Client: The target is a bacterial helix-turn-helix transcriptional regulator of the ArsR family: MDFDKTKNYAREAEILKALGHPVRLKIVAGLLSETCNVKKIWECLELPQATVSQHLALLKSKGIIEGHRTGVEVFYTVISDDARRIVQAVFQLSNPL

The starting antibody Fv, numbered sequentially along its heavy (H:) and light (L:) chains, is: VH: QVQLVQSGAEVKKPGSSVKVSCKASGGIYGIIYLSWVRQAPGQGLEWMGWIKLLNGIANYAQKFQGRVIITADESSNTAYMELNSLKSEDTAVYYCAKIRLGFDFSTFKFSFTGFSIWGQGTMVTVSS VL: DIVLTQTPLSLPVSLGDQASISCRSSQSLEDNNGNTQLHWYLQKPGQSPKLLIYKVSNRYSGVPDRFSGSGSGTDFTLKISRVEAEDLGVYFCSQDKNGTSITFGAGTKLELK

A model of the two together, with the target as the first chain:
């Protein structure tokens, strides 16, 4: 295997490291889900809000998600195409074929 | 909220093709799967196929395999359905519809949870 | 393909009646992951279909609680506890168990006597 000497894979590695946690994988899957209230994703995960908020902050700092304020509430969207692809590869469609 | 707006009605001759467009207001990248469903006058609903927008891979109903081509153009936020070798039996209203996804936290799998957003429909009439 | 058979095809009612619509599938809609991939739609005259119930019994957002779904395996039911004028139209069941072959029932027309 011969790496391209001009390429820096730091961005891809940061995404993989950020997704290398069971809770953060599930958060991104939940944000892609339409049956979960993305404003209260900790309820869908059955985890404390403080725990989920800590992981959301890390995902945001790595550019995987983006926060949007609507009044006093913040909701998140997945903005990384690589993260979407990784999560969809990890958590496949039920009975896909 | 996303809205799906389809191209206008078309009248076609047998043996020709039709290409119906479906534009997503607010962008198409919030849609993971987009489906096409038709309804002949006074009849029920018939699924034609879906496209997974992130990779452009389409999956077609067996009845339409070889006659239908479903594509998408991210730059214009528009999906297309092309039906070839038209027959009078293809006279119908053609809908695009967004497939809704749910994630199951007990099985860690995605599943389809219905067609949540539908375009207004496009009447295609095939007559000599 | 999985065939869905709806009964009745026409259901005349008076406003305020309870209505019950059956959908039977040619094979089980339960998958190995505990999902049952049966959905219900309402199509009012001149309109696109609208999602009512997903995965047997879950009401879609904004759907009134007078709508309820039940069933398992091959036999499913949609109930409307008190029919209102806005409920009139054609009801379709649909399945997407395999994801590669989505099918619909023929429809049940809910109409005034």
């Amino acid at each position: 295997m011969d790496f391209d000497k001009t390429k820096n894979y730091a961005r891809e590695a940061e995404i993989l490291k950020a997704l290398g946690h069971p809770v953060r994988l599930k958060i991104v899957a939940g944000l892609l889900s339409e049956t979960c209230n993305v404003k209260k994703i900790w309820e869908c995960l059955e985890l404390p809000q403080a725990t989920v908020s800590q992981h959301l902050a890390l995902l945001k700092s790595k550019g995987i998600i983006e926060g949007h304020r609507t009044g006093v509430e913040v909701f998140y969207t997945v903005i990384s195409d690589d993260a979407r692809r990784i999560v969809q590869a990890v958590f496949q469609l039920s009975n896909p074929l | 909220q996303v809205q799906l707006v389809q191209s206008g009605a078309e009248v076609k001759k047998p043996g020709s093709s039709v290409k119906v467009s479906c534009k997503a207001s607010g962008g198409i990248y919030g849609i993971i799967y987009l489906s096409w469903v038709r309804q002949a006058p006074g009849q029920g609903l018939e699924w034609m196929g879906w496209i997974k927008l992130l990779n452009g891979i389409a999956n077609y109903a067996q009845k339409f395999q070889g006659r239908v081509i479903i594509t998408a153009d991210e730059s214009s936020n528009t999906a297309y359905m092309e039906l070839n070798s038209l027959k009078s039996e293809d006279t119908a209203v053609y809908y695009c519809a967004k497939i809704r996804l749910g994630f199951d936290f007990s099985t860690f799998k995605f599943s389809f949870t219905g067609f949540s957003i539908w375009g207004q429909g496009t009447m295609v009439t095939v007559s000599s | 393909d999985i065939v869905l058979t709806q009964t009745p095809l026409s259901l005349p009612v008076s406003l305020g009646d309870q209505a019950s619509i059956s959908c039977r599938s040619s094979q089980s809609l339960e998958d190995n992951n505990g999902n049952t991939q049966l959905h219900w739609y309402l199509q009012k005259p001149g309109q696109s279909p609208k999602l009512l119930i997903y995965k047997v019994s879950n009401r879609y957002s904004g759907v009134p609680d007078r709508f309820s779904g039940s069933g398992s395996g091959t036999d499913f039911t949609l109930k409307i506890s008190r029919v209102e004028a806005e409920d009139l139209g054609v009801y379709f069941c649909s399945q997407d168990k395999n994801g590669t072959s989505i099918t619909f029932g023929a429809g049940t027309k809910l109409e005034l006597k």

Consultant: All structures and outcomes here come from computed predictions, not measurements.

Client: In the first round, does the variant with H:Arg100→Trp and H:Phe103→Leu bind more tightly than the starting design?

Consultant: No, far less tightly, by prediction. In CDR-H3, H:Arg100 originally lies against target Glu34 and hydrogen-bonds to its backbone, while H:Phe103 rests on target Ala29 and Phe91. The variant cannot be placed reliably, and this round cannot apportion the blame.

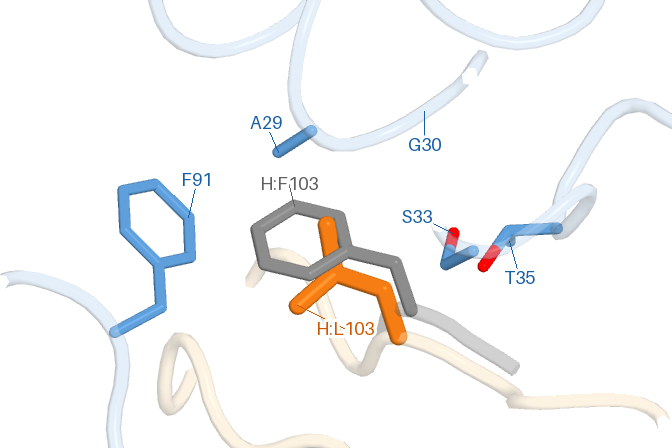
H:Phe103→Leu near target Ala29, Ser33 and Phe91, with the old side chain gray, the new one orange and target residues blue. In every panel, a dashed line is a polar contact in that particular model; the description keeps to bonds found in a majority of the models.

Client: Does H:Phe103→Leu alone outperform the starting design?

Consultant: It is predicted to underperform. Leucine keeps target Ala29 and the backbone hydrogen bond to Ser33 but loses Phe91, and nearby H:Phe110 loses target Ala29 and Leu32. The larger aromatic ring probably fills this hydrophobic patch better.

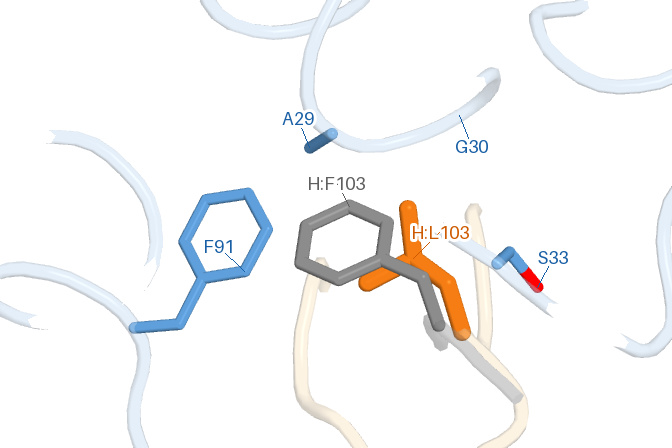
H:Phe103→Leu beside target Ala29, Gly30, Ser33 and Phe91.

Client: How does binding shift, if at all, with H:Phe110→Lys?

Consultant: Predicted binding shifts sharply downward. This CDR-H3 phenylalanine nestles among target Ala29, Leu32, Val87, Phe91 and Leu93, its backbone hydrogen-bonding to those of Gln92 and Ser94. Lysine yields no dependable binding geometry, plausibly because burying a charge in such greasy surroundings is costly.

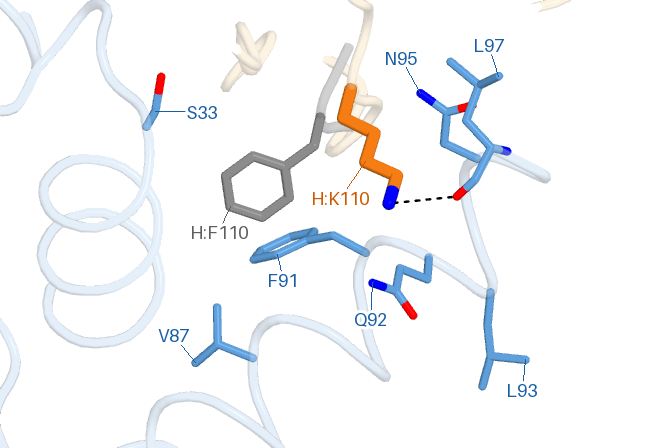
H:Phe110→Lys with target Val87, Phe91, Gln92 and Leu93.

Client: Does L:Asp31→Pro favour binding or disfavour it?

Consultant: The prediction says it favours it. In CDR-L1, aspartate's hydrogen bond to target Ser94 gives way to proline lying against target Pro96. A nonpolar contact or a stiffer loop may be responsible. The replacement carries forward.

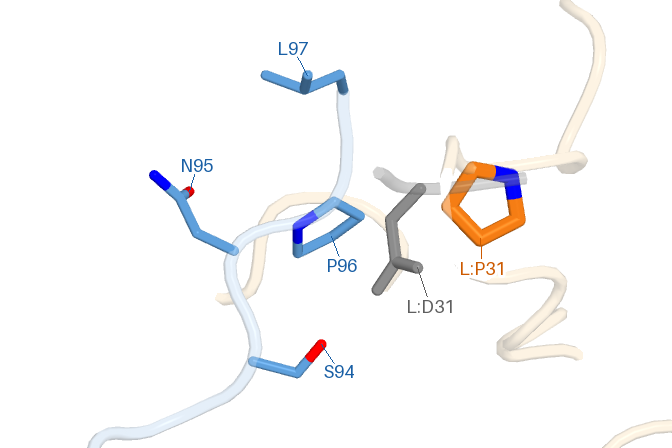
L:Asp31→Pro near target Ser94, Asn95, Pro96 and Leu97.

Client: Is L:Gln37→Tyr better, worse or the same as the best design so far?

Consultant: Better in predicted binding, so it stays too. The CDR-L1 glutamine makes no lasting target contact. Tyrosine hydrogen-bonds to the side chain and backbone of target Ser94 and leans on Ser94 and Asn95, while H:Phe112 gains a backbone hydrogen bond to Asn95. Its reach and hydroxyl may suit this polar tail.

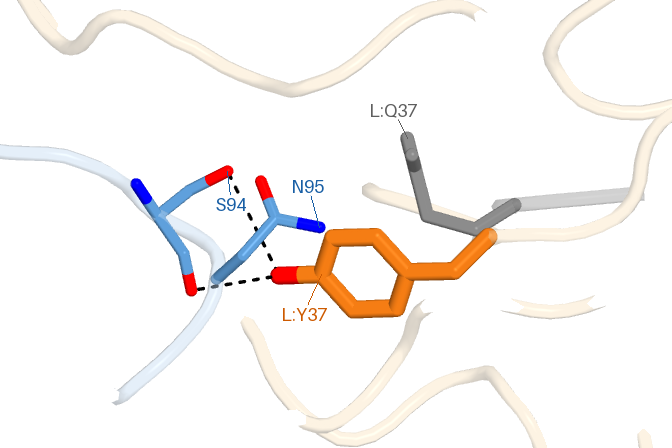
L:Gln37→Tyr beside target Ser94 and Asn95.

Client: Do H:Phe108→Tyr and L:Gly99→Tyr together tighten binding?

Consultant: No, modelled binding is much weaker. In CDR-H3, H:Tyr108 keeps phenylalanine's contacts with target Lys26 and Phe91. In CDR-L3, L:Tyr99 touches target Leu93 and Pro96 but loses glycine's backbone hydrogen bond to Pro96. Backbone bonds from H:Leu101 to target Glu34 and H:Phe103 to Ser33 also disappear. Added bulk may displace the loops, but neither replacement is isolated.

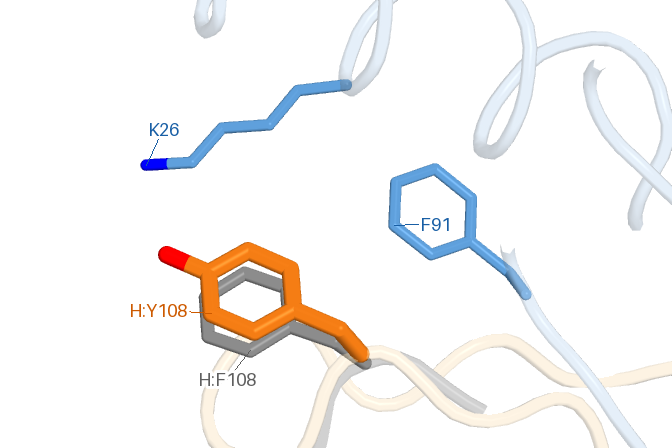
H:Phe108→Tyr beside target Lys26 and Phe91.

Client: Does L:Tyr37→Asn outperform the best design so far?

Consultant: Predicted performance is on par, and tyrosine stays. The shorter asparagine gives up the contacts with target Ser94 and Asn95 at no clear cost, so those contacts alone do not explain tyrosine's earlier gain.

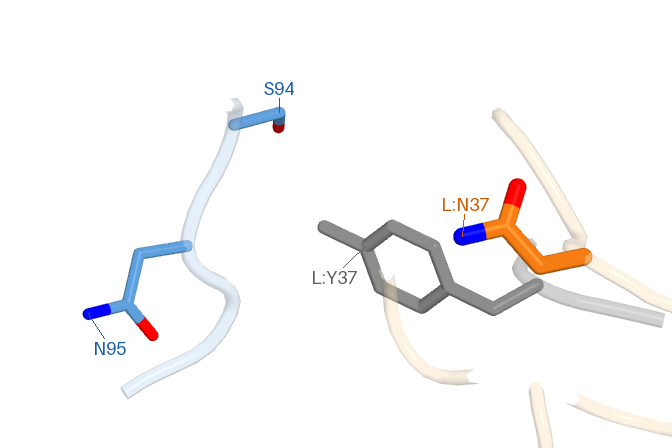
L:Tyr37→Asn near target Ser94 and Asn95.

Client: How does binding shift with H:Ser111→Ala?

Consultant: It hardly shifts in the prediction, so serine remains. This CDR-H3 residue only grazes target Leu93, Ser94 and Asn95, and alanine still brushes the first two. The hydroxyl appears dispensable.

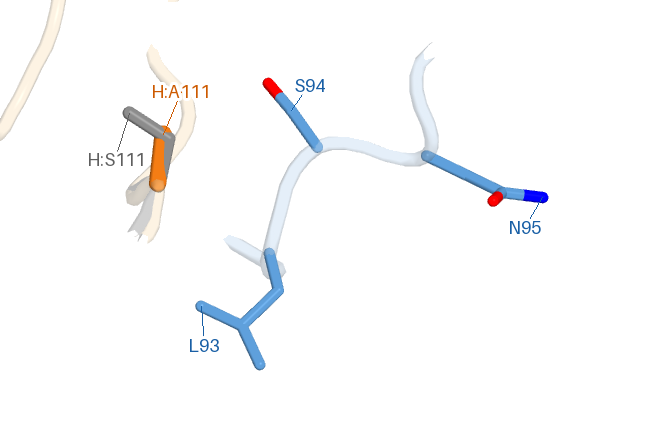
H:Ser111→Ala alongside target Leu93, Ser94 and Asn95.

Client: Does pairing H:Phe108→Pro with H:Ser111→Leu favour binding or disfavour it?

Consultant: It favours predicted binding, and both carry forward. Proline keeps target Phe91 but drops Lys26, while leucine skims the same residues as serine. H:Phe105 loses target Cys44, and L:Tyr37 its bond to the Ser94 backbone. Contacts therefore don't explain the gain. A change in CDR-H3 shape might, though neither replacement can be credited alone.

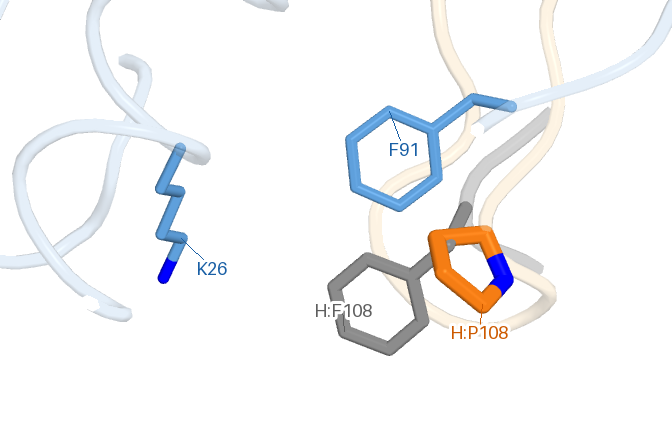
H:Phe108→Pro near target Lys26 and Phe91.

Client: Is H:Tyr29→Ile with L:Asp96→His better, worse or the same?

Consultant: About the same, as computed, and neither is kept. In CDR-H1, isoleucine loses tyrosine's contact with target Thr77. In CDR-L3, histidine retains aspartate's hydrogen bond to target Asn95, understandably, since that bond uses the binder's backbone.

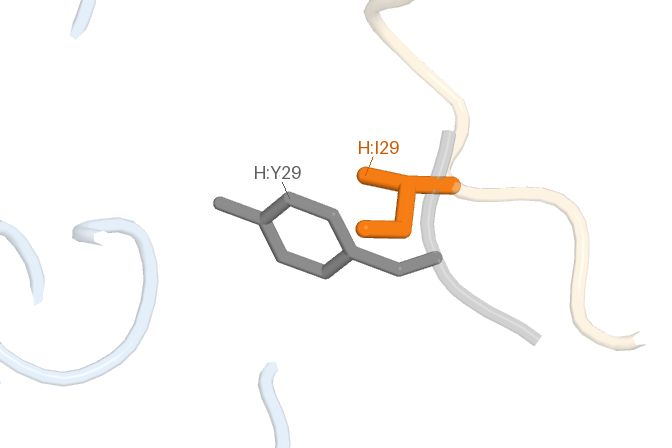
H:Tyr29→Ile, with the old binder overlaid on the new pose and no target residue near enough to draw.

Client: Does the H:Ile28→Thr variant bind more tightly?

Consultant: No, it is predicted to bind about as tightly, so isoleucine stays. The smaller, more polar threonine no longer rests on target His68 and Thr77. As in the previous round, CDR-H1's contact with these strands seems to matter little.

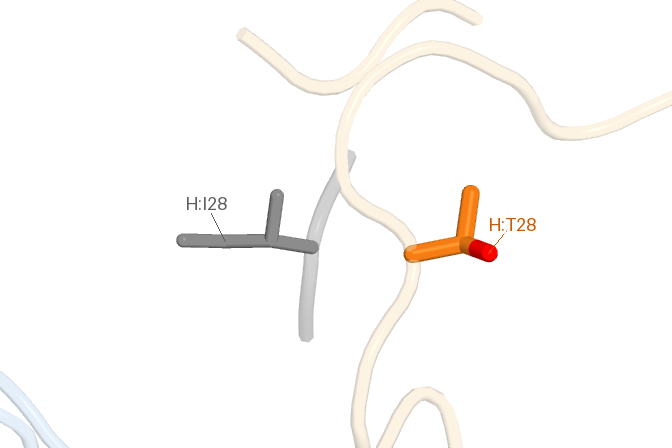
H:Ile28→Thr, with the old binder superposed on the new pose and no target residue close enough to show.

Client: Does H:Pro108→Val outperform the best design so far?

Consultant: The two are on par in the model, and proline stays. Valine likewise sits against target Phe91, and H:Phe105 regains target Cys44. Proline's rigid ring is apparently not essential, as another compact nonpolar residue serves.

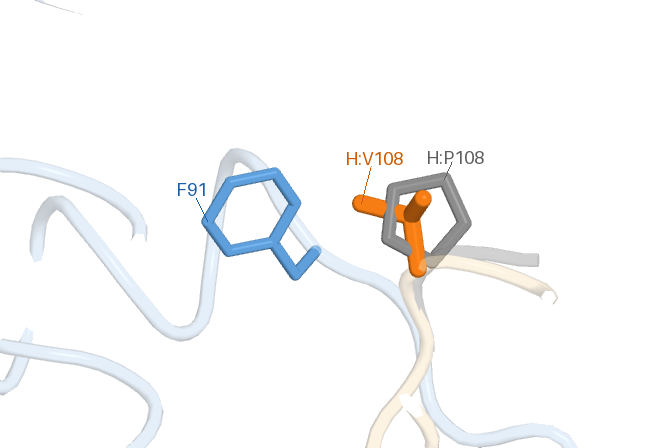
H:Pro108→Val beside target Phe91.

Client: What shift comes with H:Leu54→Glu?

Consultant: No clear shift is predicted, so leucine remains. In CDR-H2, it lies along target Arg84 and Arg85, with a backbone hydrogen bond to Arg85. Glutamate instead forms a salt bridge with Arg84 and a hydrogen bond to Gln88. Arginine offers both a nonpolar stem and a charged tip, which may explain the even trade.

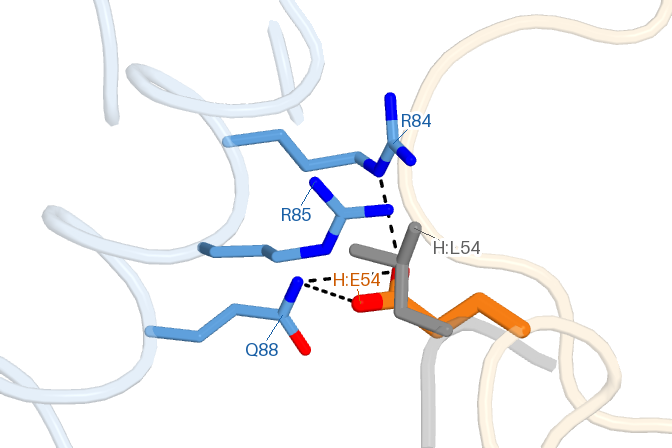
H:Leu54→Glu with target Arg84, Arg85 and Gln88.

Client: Does H:Ile32→Leu favour binding or disfavour it?

Consultant: Neither, the prediction suggests, and it is not kept. These similar side chains both lack a persistent target contact from CDR-H1. Neighbouring H:Tyr33 gains a hydrogen bond to target Gln88 without evident benefit.

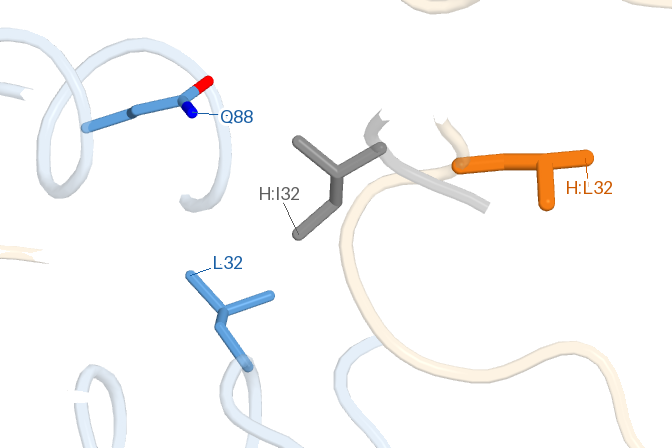
H:Ile32→Leu near target Leu32 and Gln88.

Client: Is H:Lys98→Ile with H:Gly102→Ala better, worse or the same?

Consultant: Far worse in predicted binding. Isoleucine removes the salt bridge between this CDR-H3 lysine and target Glu34. H:Gly102 only grazes target Ser33 and Thr35, and alanine grazes Glu34 as well. The lost charge pair is a plausible cause, but alanine could also strain the loop, and this round cannot separate them.

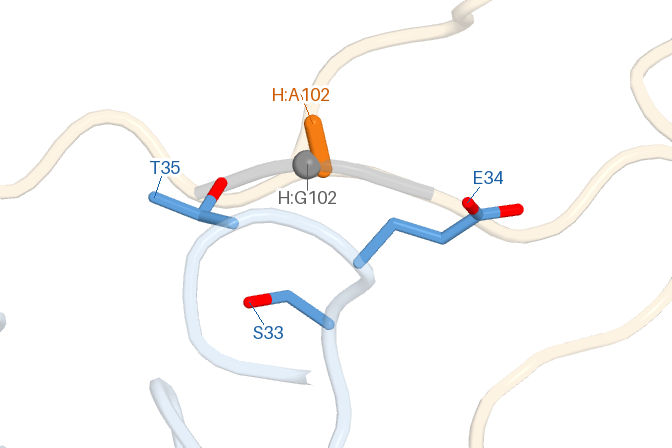
H:Gly102→Ala alongside target Ser33, Glu34 and Thr35.

Client: Which design is best overall?

Consultant: The one carrying L:Asp31→Pro, L:Gln37→Tyr, H:Phe108→Pro and H:Ser111→Leu. Its interface is modelled with confidence, and its predicted binding is far better than the starting design's: VH: QVQLVQSGAEVKKPGSSVKVSCKASGGIYGIIYLSWVRQAPGQGLEWMGWIKLLNGIANYAQKFQGRVIITADESSNTAYMELNSLKSEDTAVYYCAKIRLGFDFSTPKFLFTGFSIWGQGTMVTVSS VL: DIVLTQTPLSLPVSLGDQASISCRSSQSLEPNNGNTYLHWYLQKPGQSPKLLIYKVSNRYSGVPDRFSGSGSGTDFTLKISRVEAEDLGVYFCSQDKNGTSITFGAGTKLELK

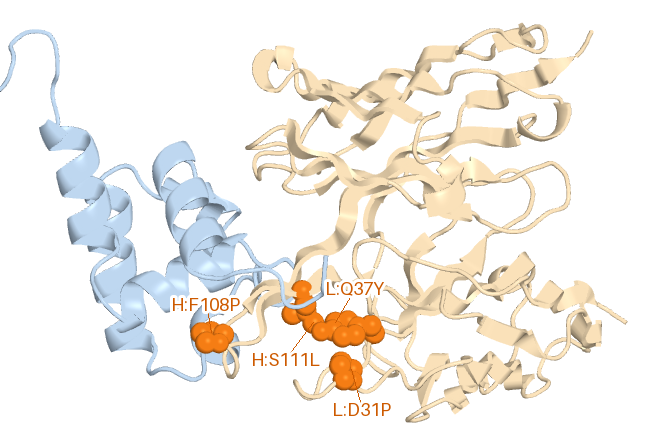
The whole final complex, with the target pale blue, the binder pale orange and side chains that differ from the start as orange spheres.

Client: What does this target want from a binder?

Consultant: The predictions favour an aromatic CDR-H3 against the target's hydrophobic patch: H:Phe110 among Ala29, Leu32, Val87, Phe91 and Leu93, and H:Phe103 on Ala29 and Phe91. H:Phe105 covers target Lys26, Gly30 and Leu45, though it is never varied. Beside that patch, they favour keeping H:Lys98 and H:Arg100 at target Glu34, with the caveat that each changes only as part of a pair.

Along the target's tail, from Gln92 to Leu97, the favoured design uses backbone hydrogen bonds from H:Phe110, H:Phe112 and L:Gly99, with proline at L:31 and tyrosine at L:37, where asparagine does about as well. Proline or valine suits H:108 alongside H:Leu111, while H:28, H:32 and H:54 tolerate the replacements tried.

The predictions argue against lysine at H:110, shrinking H:103 to leucine, placing tyrosines at H:108 and L:99 together, and combining the loss of H:Lys98 with alanine at H:102.